Engineer: The target is a post-transcriptional regulator from Bacillales, or possibly one domain of it.

Target sequence: METDDRPMTEEEWVATIEYLCNSKAEEFHLFGYEHVSGEEIWLCVSEKYGKTGQPAKHQVVNDILSLKVTKFMNFMTLSAFKGTHF

Starting nanobody, numbered sequentially along the chain: QVQLVETGGGLVQPGGSLRLSCAASGFLLIIFAMGWARQVPGKGLEWVSRINPFNRTYYQDSVKGRFTISRDNAKSTVYLQMNSLKPEDTAVYYCAKIIELGGHEYVLWGQGTQVTVSS

Folding the sequences together gives this model.
């Protein structure tokens, strides 16, 4: 259907990222990590984008969906002891 | 290099409006929370408004209903629309890039723009 092929608006893209990050955070809550927020998920996933630039939207979706709790917890541990990246 | 450059300040009458702009460069705007703070004469630096990466907004009580923060990720610009301005809004306004992580807050400030509300 040609009406479904339009580019995603910026507002739709931000809402999609928020939805996915919140869903990932809820997934981690099921594993017992109840303090995780969607914003922290986003910071973890997007860390590499600051160096490489904005990726394709499908890559962002894949990065969020594939994030493992162990990788996220390692990110949080290392970030809690850093005070210089900005 | 990372830079934040504020524009749009000036002298305005009470009841007037101004729109501040913050041009961001050297980073992807969508990744970070952004905000506006102000240095009021005789007081310390205080937060005015914030916008998180998901477009949720926060305002100090004294500006709610009068000020609106927004951002345009494609233009790498953050705005502060200031309506119904009062003399107590007179301050230097700073744009901020904010990272909240692990209970700590890290902030990069711009150079500031003067807003003066006077008859």
């Amino acid at each position: 259907m040609e009406t479904d092929d339009r580019p995603m608006t910026e507002e739709e893209w931000v809402a999609t990222i928020e939805y996915l990050c919140n869903s990932k955070a809820e997934e981690f809550h099921l594993f017992g990590y109840e303090h995780v927020s969607g914003e922290e998920i986003w910071l973890c996933v997007s860390e590499k984008y600051g160096k490489t630039g904005q990726p394709a939207k499908h890559q962002v979706v894949n990065d969020i969906l594939s994030l493992k709790v162990t990788k996220f917890m390692n990110f949080m541990t290392l970030s809690a002891f850093k005070g210089t990246h900005f | 290099q990372v830079q934040l450059v504020e524009t749009g300040g000036g002298l305005v009458q009470p009841g007037g409006s101004l729109r501040l702009s913050c041009a961001a460069s050297g980073f992807l705007l969508i990744i970070f929370a952004m905000g506006w703070a102000r240095q009021v004469p005789g007081k310390g630096l205080e937060w005015v408004s914030r916008i998180n990466p998901f477009n949720r907004t926060y305002y100090q009580d004294s500006v709610k209903g009068r000020f609106t923060i927004s951002r345009d990720n494609a233009k790498s610009t953050v705005y502060l629309q200031m309506n119904s301005l009062k003399p107590e809004d007179t301050a230097v306004y700073y744009c901020a890039k904010i990272i909240e992580l692990g209970g700590h807050e890290y902030v990069l400030w711009g150079q500031g723009t003067q807003v003066t509300v006077s008859s």

Analyst: No experiments stand behind these structures or binding outcomes; all are computed predictions.

Engineer: Is the nanobody with Phe54→Leu + Leu108→Thr predicted to be the better binder?

Analyst: No, it is predicted worse, so the starting design remains the incumbent. Binder Phe54, in CDR2, nestles among the target's helical residues Ile17, Glu18, Cys21, Gly38, Glu39 and Trp42, while Leu108 in CDR3 has no lasting contact. The variant cannot be placed reliably. Leucine may underfill the site, though the two mutations are not separated.

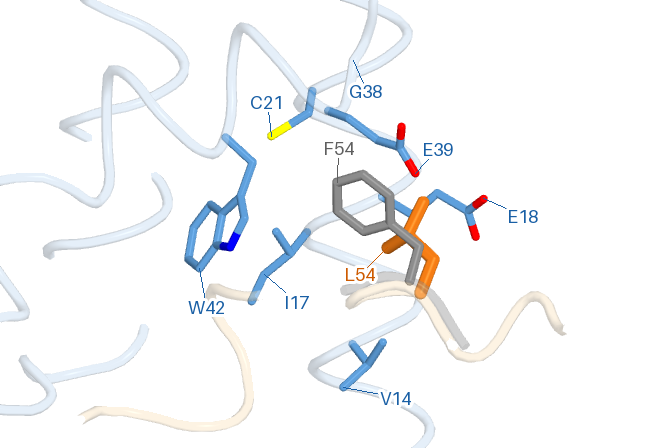
Phe54→Leu overlaid on the incumbent's pose near target Ile17 and Trp42, with the old side chain gray, the new orange and target residues blue. The close-ups each come from a single predicted structure, whose polar contacts are dashed; the text follows the consensus of the predictions, so the two can differ.

Engineer: Suppose someone swaps in Phe54→Tyr + Leu101→Ile. Is that an upgrade?

Analyst: No, a predicted downgrade, with no dependable pose. Tyrosine keeps the ring but adds a hydroxyl that may be hard to accommodate. Binder Leu101, in CDR3, rests on target Met76 and Ser79, so altered branching there could also matter.

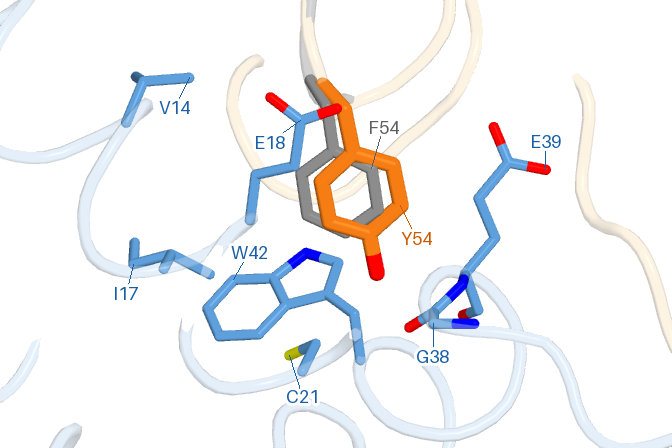
Phe54→Tyr overlaid on the incumbent's pose, among target Ile17, Cys21 and Trp42.

Engineer: Could Leu28→Gln + Tyr106→Thr cost the binder some grip?

Analyst: No, the predicted grip tightens, and both mutations carry forward. In CDR1, Leu28 lies against target Tyr49, Gly53 and Gln54; glutamine's amide instead hydrogen-bonds to that tyrosine's backbone. In CDR3, position 106 shifts from target Gly83 to Thr84. Binder Lys97 gains a hydrogen bond to the backbone of target Phe86, and binder Leu101 trades target Ser79 for Phe86. Either mutation could be responsible.

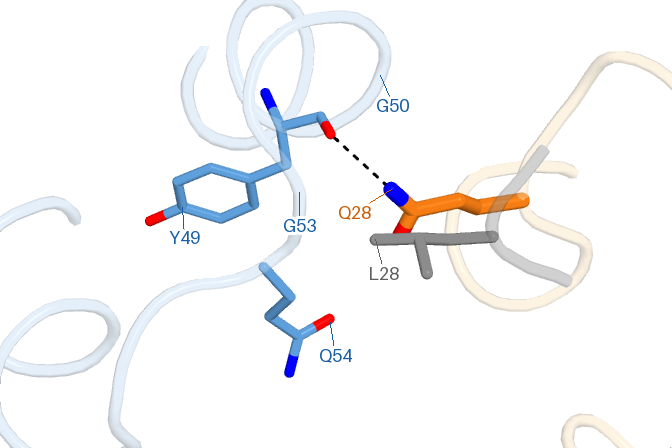
Leu28→Gln beside target Tyr49, Gly50, Gly53 and Gln54.

Engineer: Is Ile99→Asp predicted to improve on this new incumbent?

Analyst: No, it is predicted far worse, and its placement is uncertain. Ile99 in CDR3 leans on target Phe86. Aspartate probably sacrifices that hydrophobic contact while putting a charge in nonpolar surroundings.

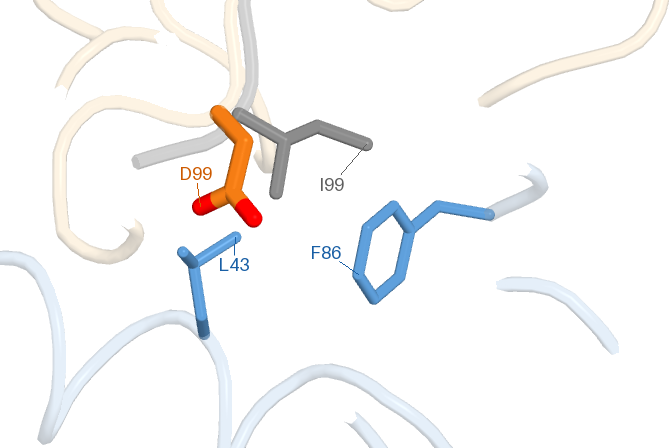
Ile99→Asp overlaid on the incumbent's pose, near target Leu43 and Phe86.

Engineer: Would Pro53→Ile be an upgrade for binding?

Analyst: No, a large predicted downgrade. Pro53 in CDR2 sits against target Glu39 and Trp42, and the variant finds no convincing pose. Proline restricts the backbone, so it may hold the loop in the shape that presents neighbouring Phe54.

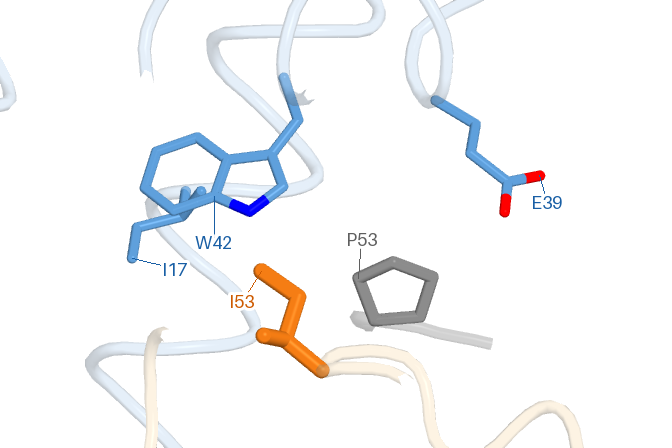
Pro53→Ile with target Ile17, Glu39 and Trp42.

Engineer: Could Leu101→Arg + Gly102→Lys loosen the binder's hold?

Analyst: Yes, the modelled hold loosens greatly. Binder Leu101 contacts target Glu40, Phe75, Met76 and Phe86, while the backbone of binder Gly102 hydrogen-bonds to that glutamate. The variant's geometry is unresolved, but two long, charged side chains plausibly suit this mostly hydrophobic patch poorly.

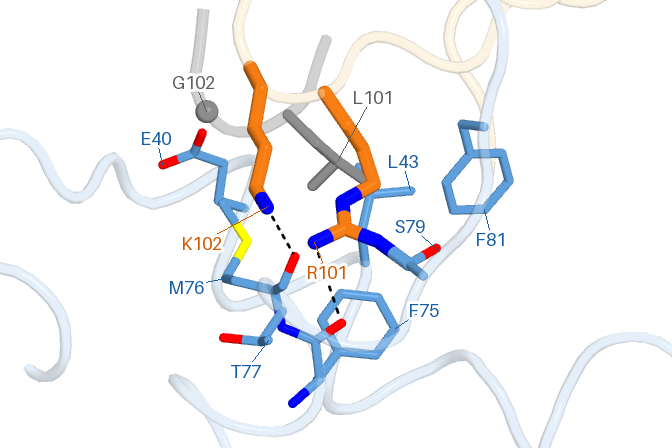
Leu101→Arg + Gly102→Lys near target Glu40, Phe75 and Met76.

Engineer: Does Phe54→Lys + Glu100→Arg make a better predicted binder?

Analyst: No, a far worse one, without a trustworthy pose. Lysine replaces a well-surrounded ring with a flexible, charged chain. Glu100 in CDR3 only grazes target Glu40 and Leu43, so the lost ring seems the likelier cause, although the charge reversal may contribute.

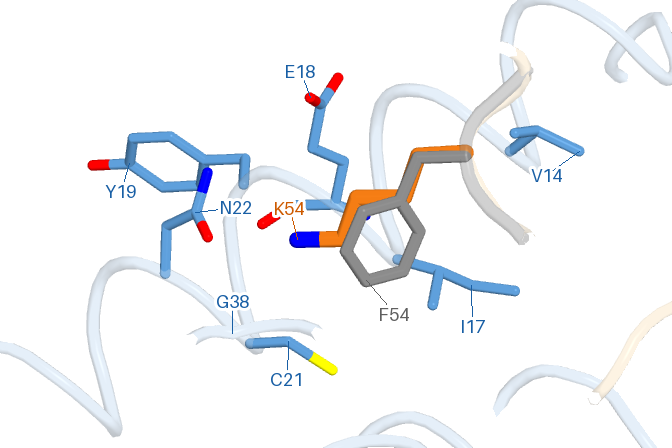
Phe54→Lys overlaid on the incumbent's pose, near target Ile17, Glu18 and Cys21.

Engineer: Suppose Ile31→Phe + Leu101→Ile goes in. An upgrade?

Analyst: No, a computed downgrade. In CDR1, Ile31 touches target Ser46, and phenylalanine adds Trp42 and Tyr49. Isoleucine at 101 keeps target Phe75 and Met76 but exchanges Glu40 and Phe86 for Leu43 and Ser79. Meanwhile, binder Pro53 loses target Glu39, and binder Lys97 loses its hydrogen bond. The bulkier ring may gain its contacts by displacing others.

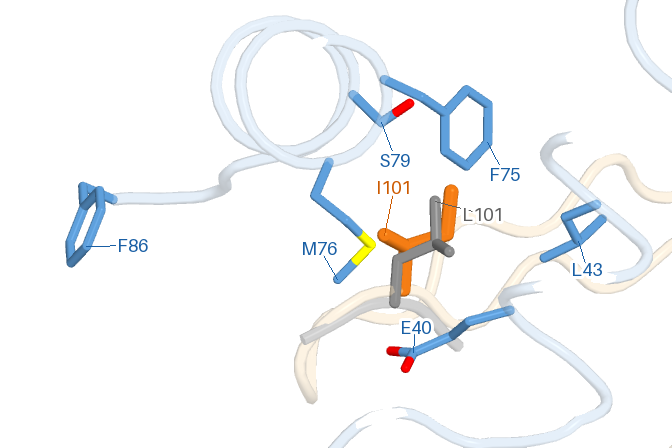
Leu101→Ile among target Leu43, Phe75, Met76 and Ser79.

Engineer: Could Ile99→Thr + Leu101→Ile cost some grip?

Analyst: No, the predicted grip stays about as before, and the incumbent stands. Binder residue 99 gives up target Phe86 and merely brushes Leu43. Binder Ile101 meets target Leu43, Met76 and Ser79, dropping Glu40, Phe75 and Phe86, and binder Lys97 again loses its bond. A small, neutral side chain seems tolerable at 99, at least in this pairing.

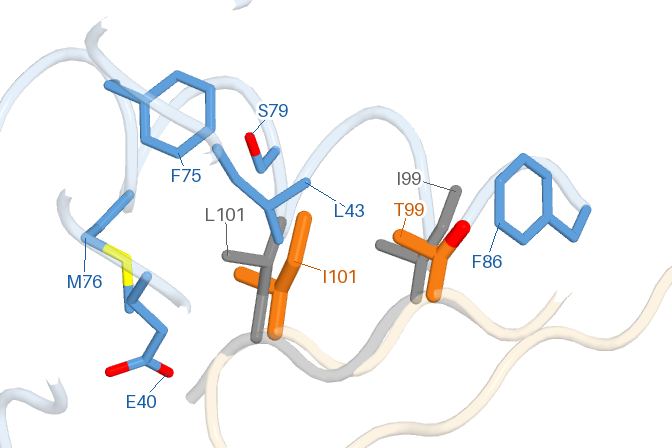
Ile99→Thr + Leu101→Ile with target Leu43, Met76, Ser79 and Phe86.

Engineer: Is Phe54→His + Lys97→Val expected to bind better?

Analyst: No, it is predicted far worse, with no reliable placement. Histidine is smaller and more polar than phenylalanine, probably a poor match for target Ile17 and Trp42. Valine also cannot reproduce lysine's side-chain hydrogen bonding near target Phe86, so the blame may be shared.

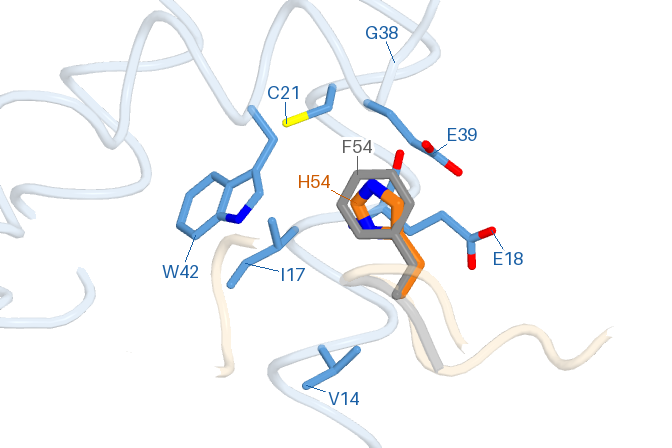
Phe54→His overlaid on the incumbent's pose, among target Ile17, Cys21 and Trp42.

Engineer: Would swapping in Phe32→Thr be an upgrade?

Analyst: No, a predicted downgrade. Phe32 in CDR1 rests against target Leu43, whereas threonine keeps no consistent contact. It is presumably too short to cover that hydrophobic spot.

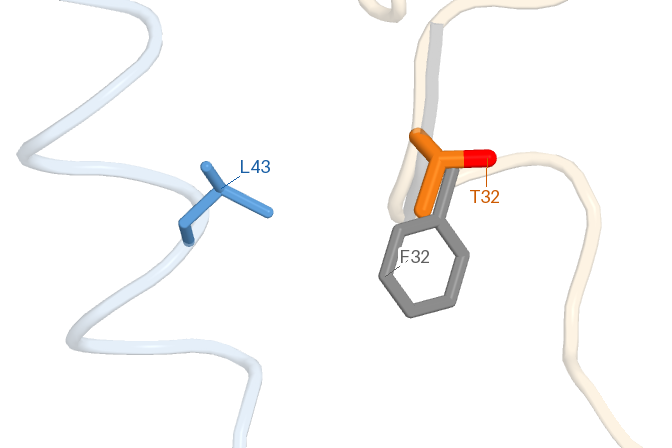
Phe32→Thr beside target Leu43.

Engineer: Might Pro53→Trp + Gly102→Ala weaken the grip?

Analyst: Yes, the computed grip weakens sharply, leaving no clear pose. Tryptophan may crowd target Glu39 and Trp42, where compact proline fits. Alanine could disturb the binder's backbone hydrogen bond to target Glu40, since glycine allows conformations other residues resist. Their effects cannot be separated here.

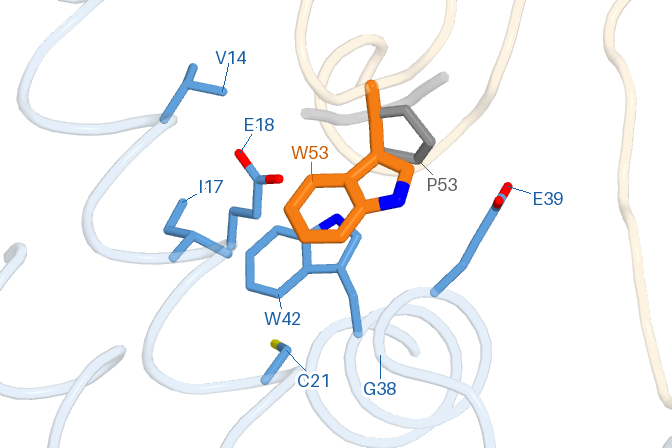
Pro53→Trp near target Ile17, Glu39 and Trp42.

Engineer: Is Phe54→Met alone predicted to be the better binder?

Analyst: No, it is predicted far worse, and cannot be positioned with confidence. This step isolates position 54, and hydrophobicity alone appears insufficient. Together with the leucine, tyrosine, lysine and histidine variants, it suggests that the site between target Ile17 and Trp42 prefers a flat, wholly nonpolar ring.

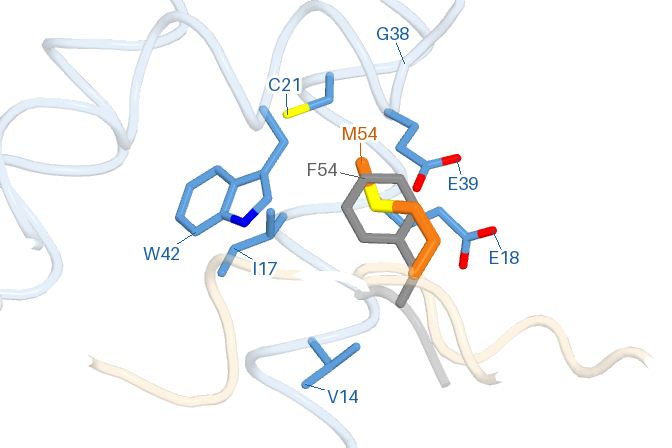
Phe54→Met among target Ile17, Cys21, Gly38 and Trp42.

Engineer: Suppose the mutations are Arg56→Gly + Ile99→Glu. Is that an upgrade?

Analyst: No, a modelled downgrade. Glycine removes the salt bridge from CDR2 to target Glu18, and residue 99 moves from target Phe86 to Leu43. Binder Lys97 and Leu101 also lose that phenylalanine. Target Glu10 gains a contact with framework Asn73 but sits near the like charge of framework Asp72. Poorer electrostatics and lost packing probably both count.

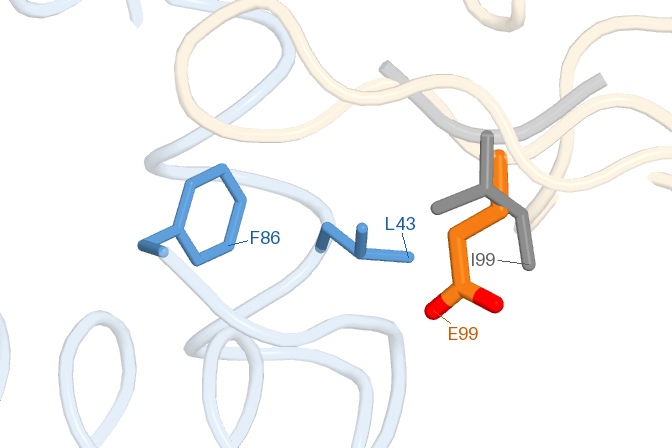
Ile99→Glu with target Leu43 and Phe86.

Engineer: Could Leu101→Ile + His104→Arg cost the binder some of its hold?

Analyst: No, the predicted hold tightens, and both join the incumbent. Binder Ile101 keeps target Phe75 and Met76, replacing Glu40 and Phe86 with Leu43 and Ser79. In CDR3, His104 has no stable partner, while arginine just skims target Ser79 and Ala80. Binder Lys97 loses its hydrogen bond. These contacts do not clearly explain the gain, and neither mutation appears alone.

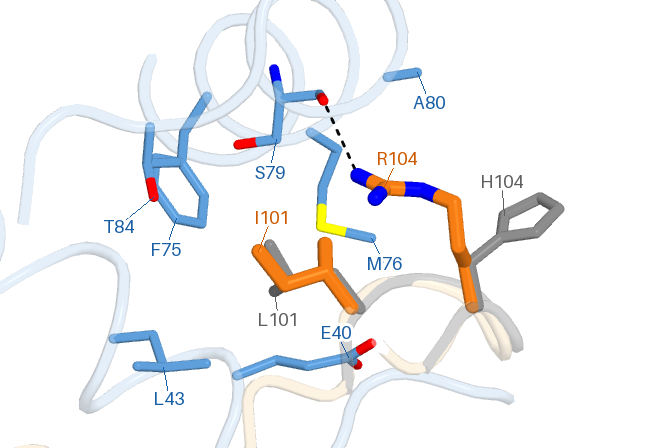
Leu101→Ile + His104→Arg near target Leu43, Phe75, Ser79 and Ala80.

Engineer: Is the Ile30→Phe variant predicted to bind better?

Analyst: Yes, it is predicted better and becomes the incumbent. Ile30 in CDR1 offers a backbone hydrogen bond to target Trp42; phenylalanine spreads across target Trp42, Tyr49, Gly53 and Gln54. Binder Ile31 takes over the backbone bond and adds contact with target Tyr49. Binder Gln28 loses its hydrogen bond but meets target Gly50, and framework Asn73 loses its bond to target Glu10. The broader aromatic packing apparently outweighs those losses.

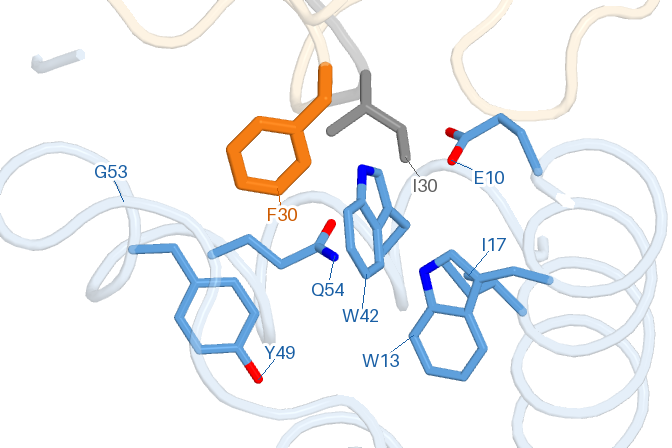
Ile30→Phe with target Trp42, Tyr49, Gly53 and Gln54.

Engineer: Would Pro53→Met + Lys97→Gln be an upgrade?

Analyst: No, a steep predicted downgrade, with no settled pose. Binder Lys97 has no persistent target contact in this incumbent, whereas Pro53 still touches target Glu39 and Trp42. Losing proline is the likelier cause, consistent with the isoleucine and tryptophan variants.

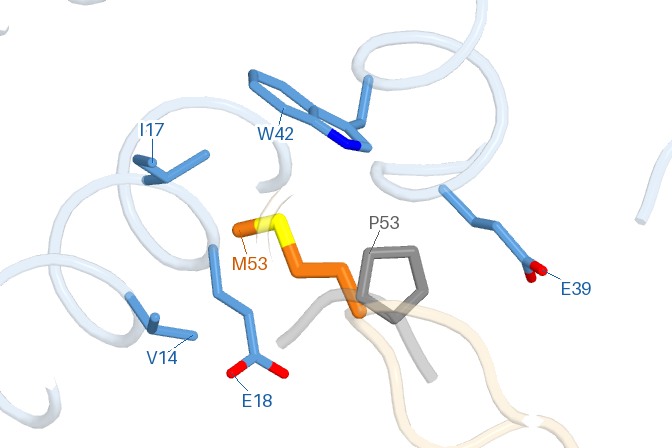
Pro53→Met near target Ile17, Glu39 and Trp42.

Engineer: Could Gln28→Met + Ile101→Arg loosen the grip?

Analyst: Yes, the predicted grip loosens greatly. Binder residue 28 trades target Gly50 for Gln54. Arginine hydrogen-bonds to target Ser79 and keeps Leu43 and Phe75, but loses Met76. Binder Phe30 slips off target Tyr49 and Gly53, and binder Glu100 approaches the like-charged target Glu39. One new hydrogen bond seemingly cannot offset disruption in two loops.

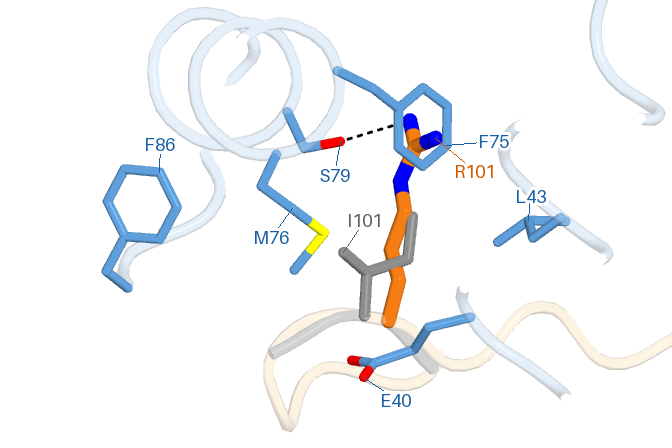
Ile101→Arg among target Leu43, Phe75, Met76 and Ser79.

Engineer: Which design comes out best overall?

Analyst: The one carrying Leu28→Gln + Ile30→Phe + Leu101→Ile + His104→Arg + Tyr106→Thr. It is predicted to bind far better than the start, with a confidently modelled interface.

Its sequence: QVQLVETGGGLVQPGGSLRLSCAASGFQLFIFAMGWARQVPGKGLEWVSRINPFNRTYYQDSVKGRFTISRDNAKSTVYLQMNSLKPEDTAVYYCAKIIEIGGRETVLWGQGTQVTVSS

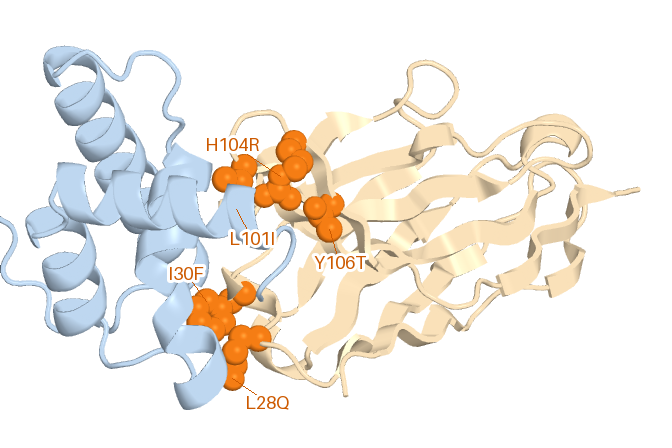
The whole final complex, with the target pale blue, the binder pale orange and side chains that differ from the start as orange spheres.

Engineer: What does this target want from a binder?

Analyst: The predictions favor well-fitted hydrophobic contacts from all three loops. In CDR2, that means Pro53 and Phe54 against target Glu39 and Trp42, flanked by binder Asn52 hydrogen-bonding to target Glu39 and binder Arg56 pairing with target Glu18.

In CDR1, they favor aromatic rings at 30, against target Trp42 and Tyr49, and at 32, against target Leu43 and Phe86, with isoleucine between them. In CDR3, they favor a branched hydrophobic residue at 101 facing target Phe75 and Met76, an uncharged residue at 99, and glycine at 102, whose backbone bonds to target Glu40. Support for binder Gln28, Ile31, Ile101, Gly102, Arg104 and Thr106 comes only from paired mutations, so it is less certain.

The predictions argue against replacing binder Pro53 or Phe54, even with similar residues, shrinking Phe32, or placing an acid at 99 or arginine at 101.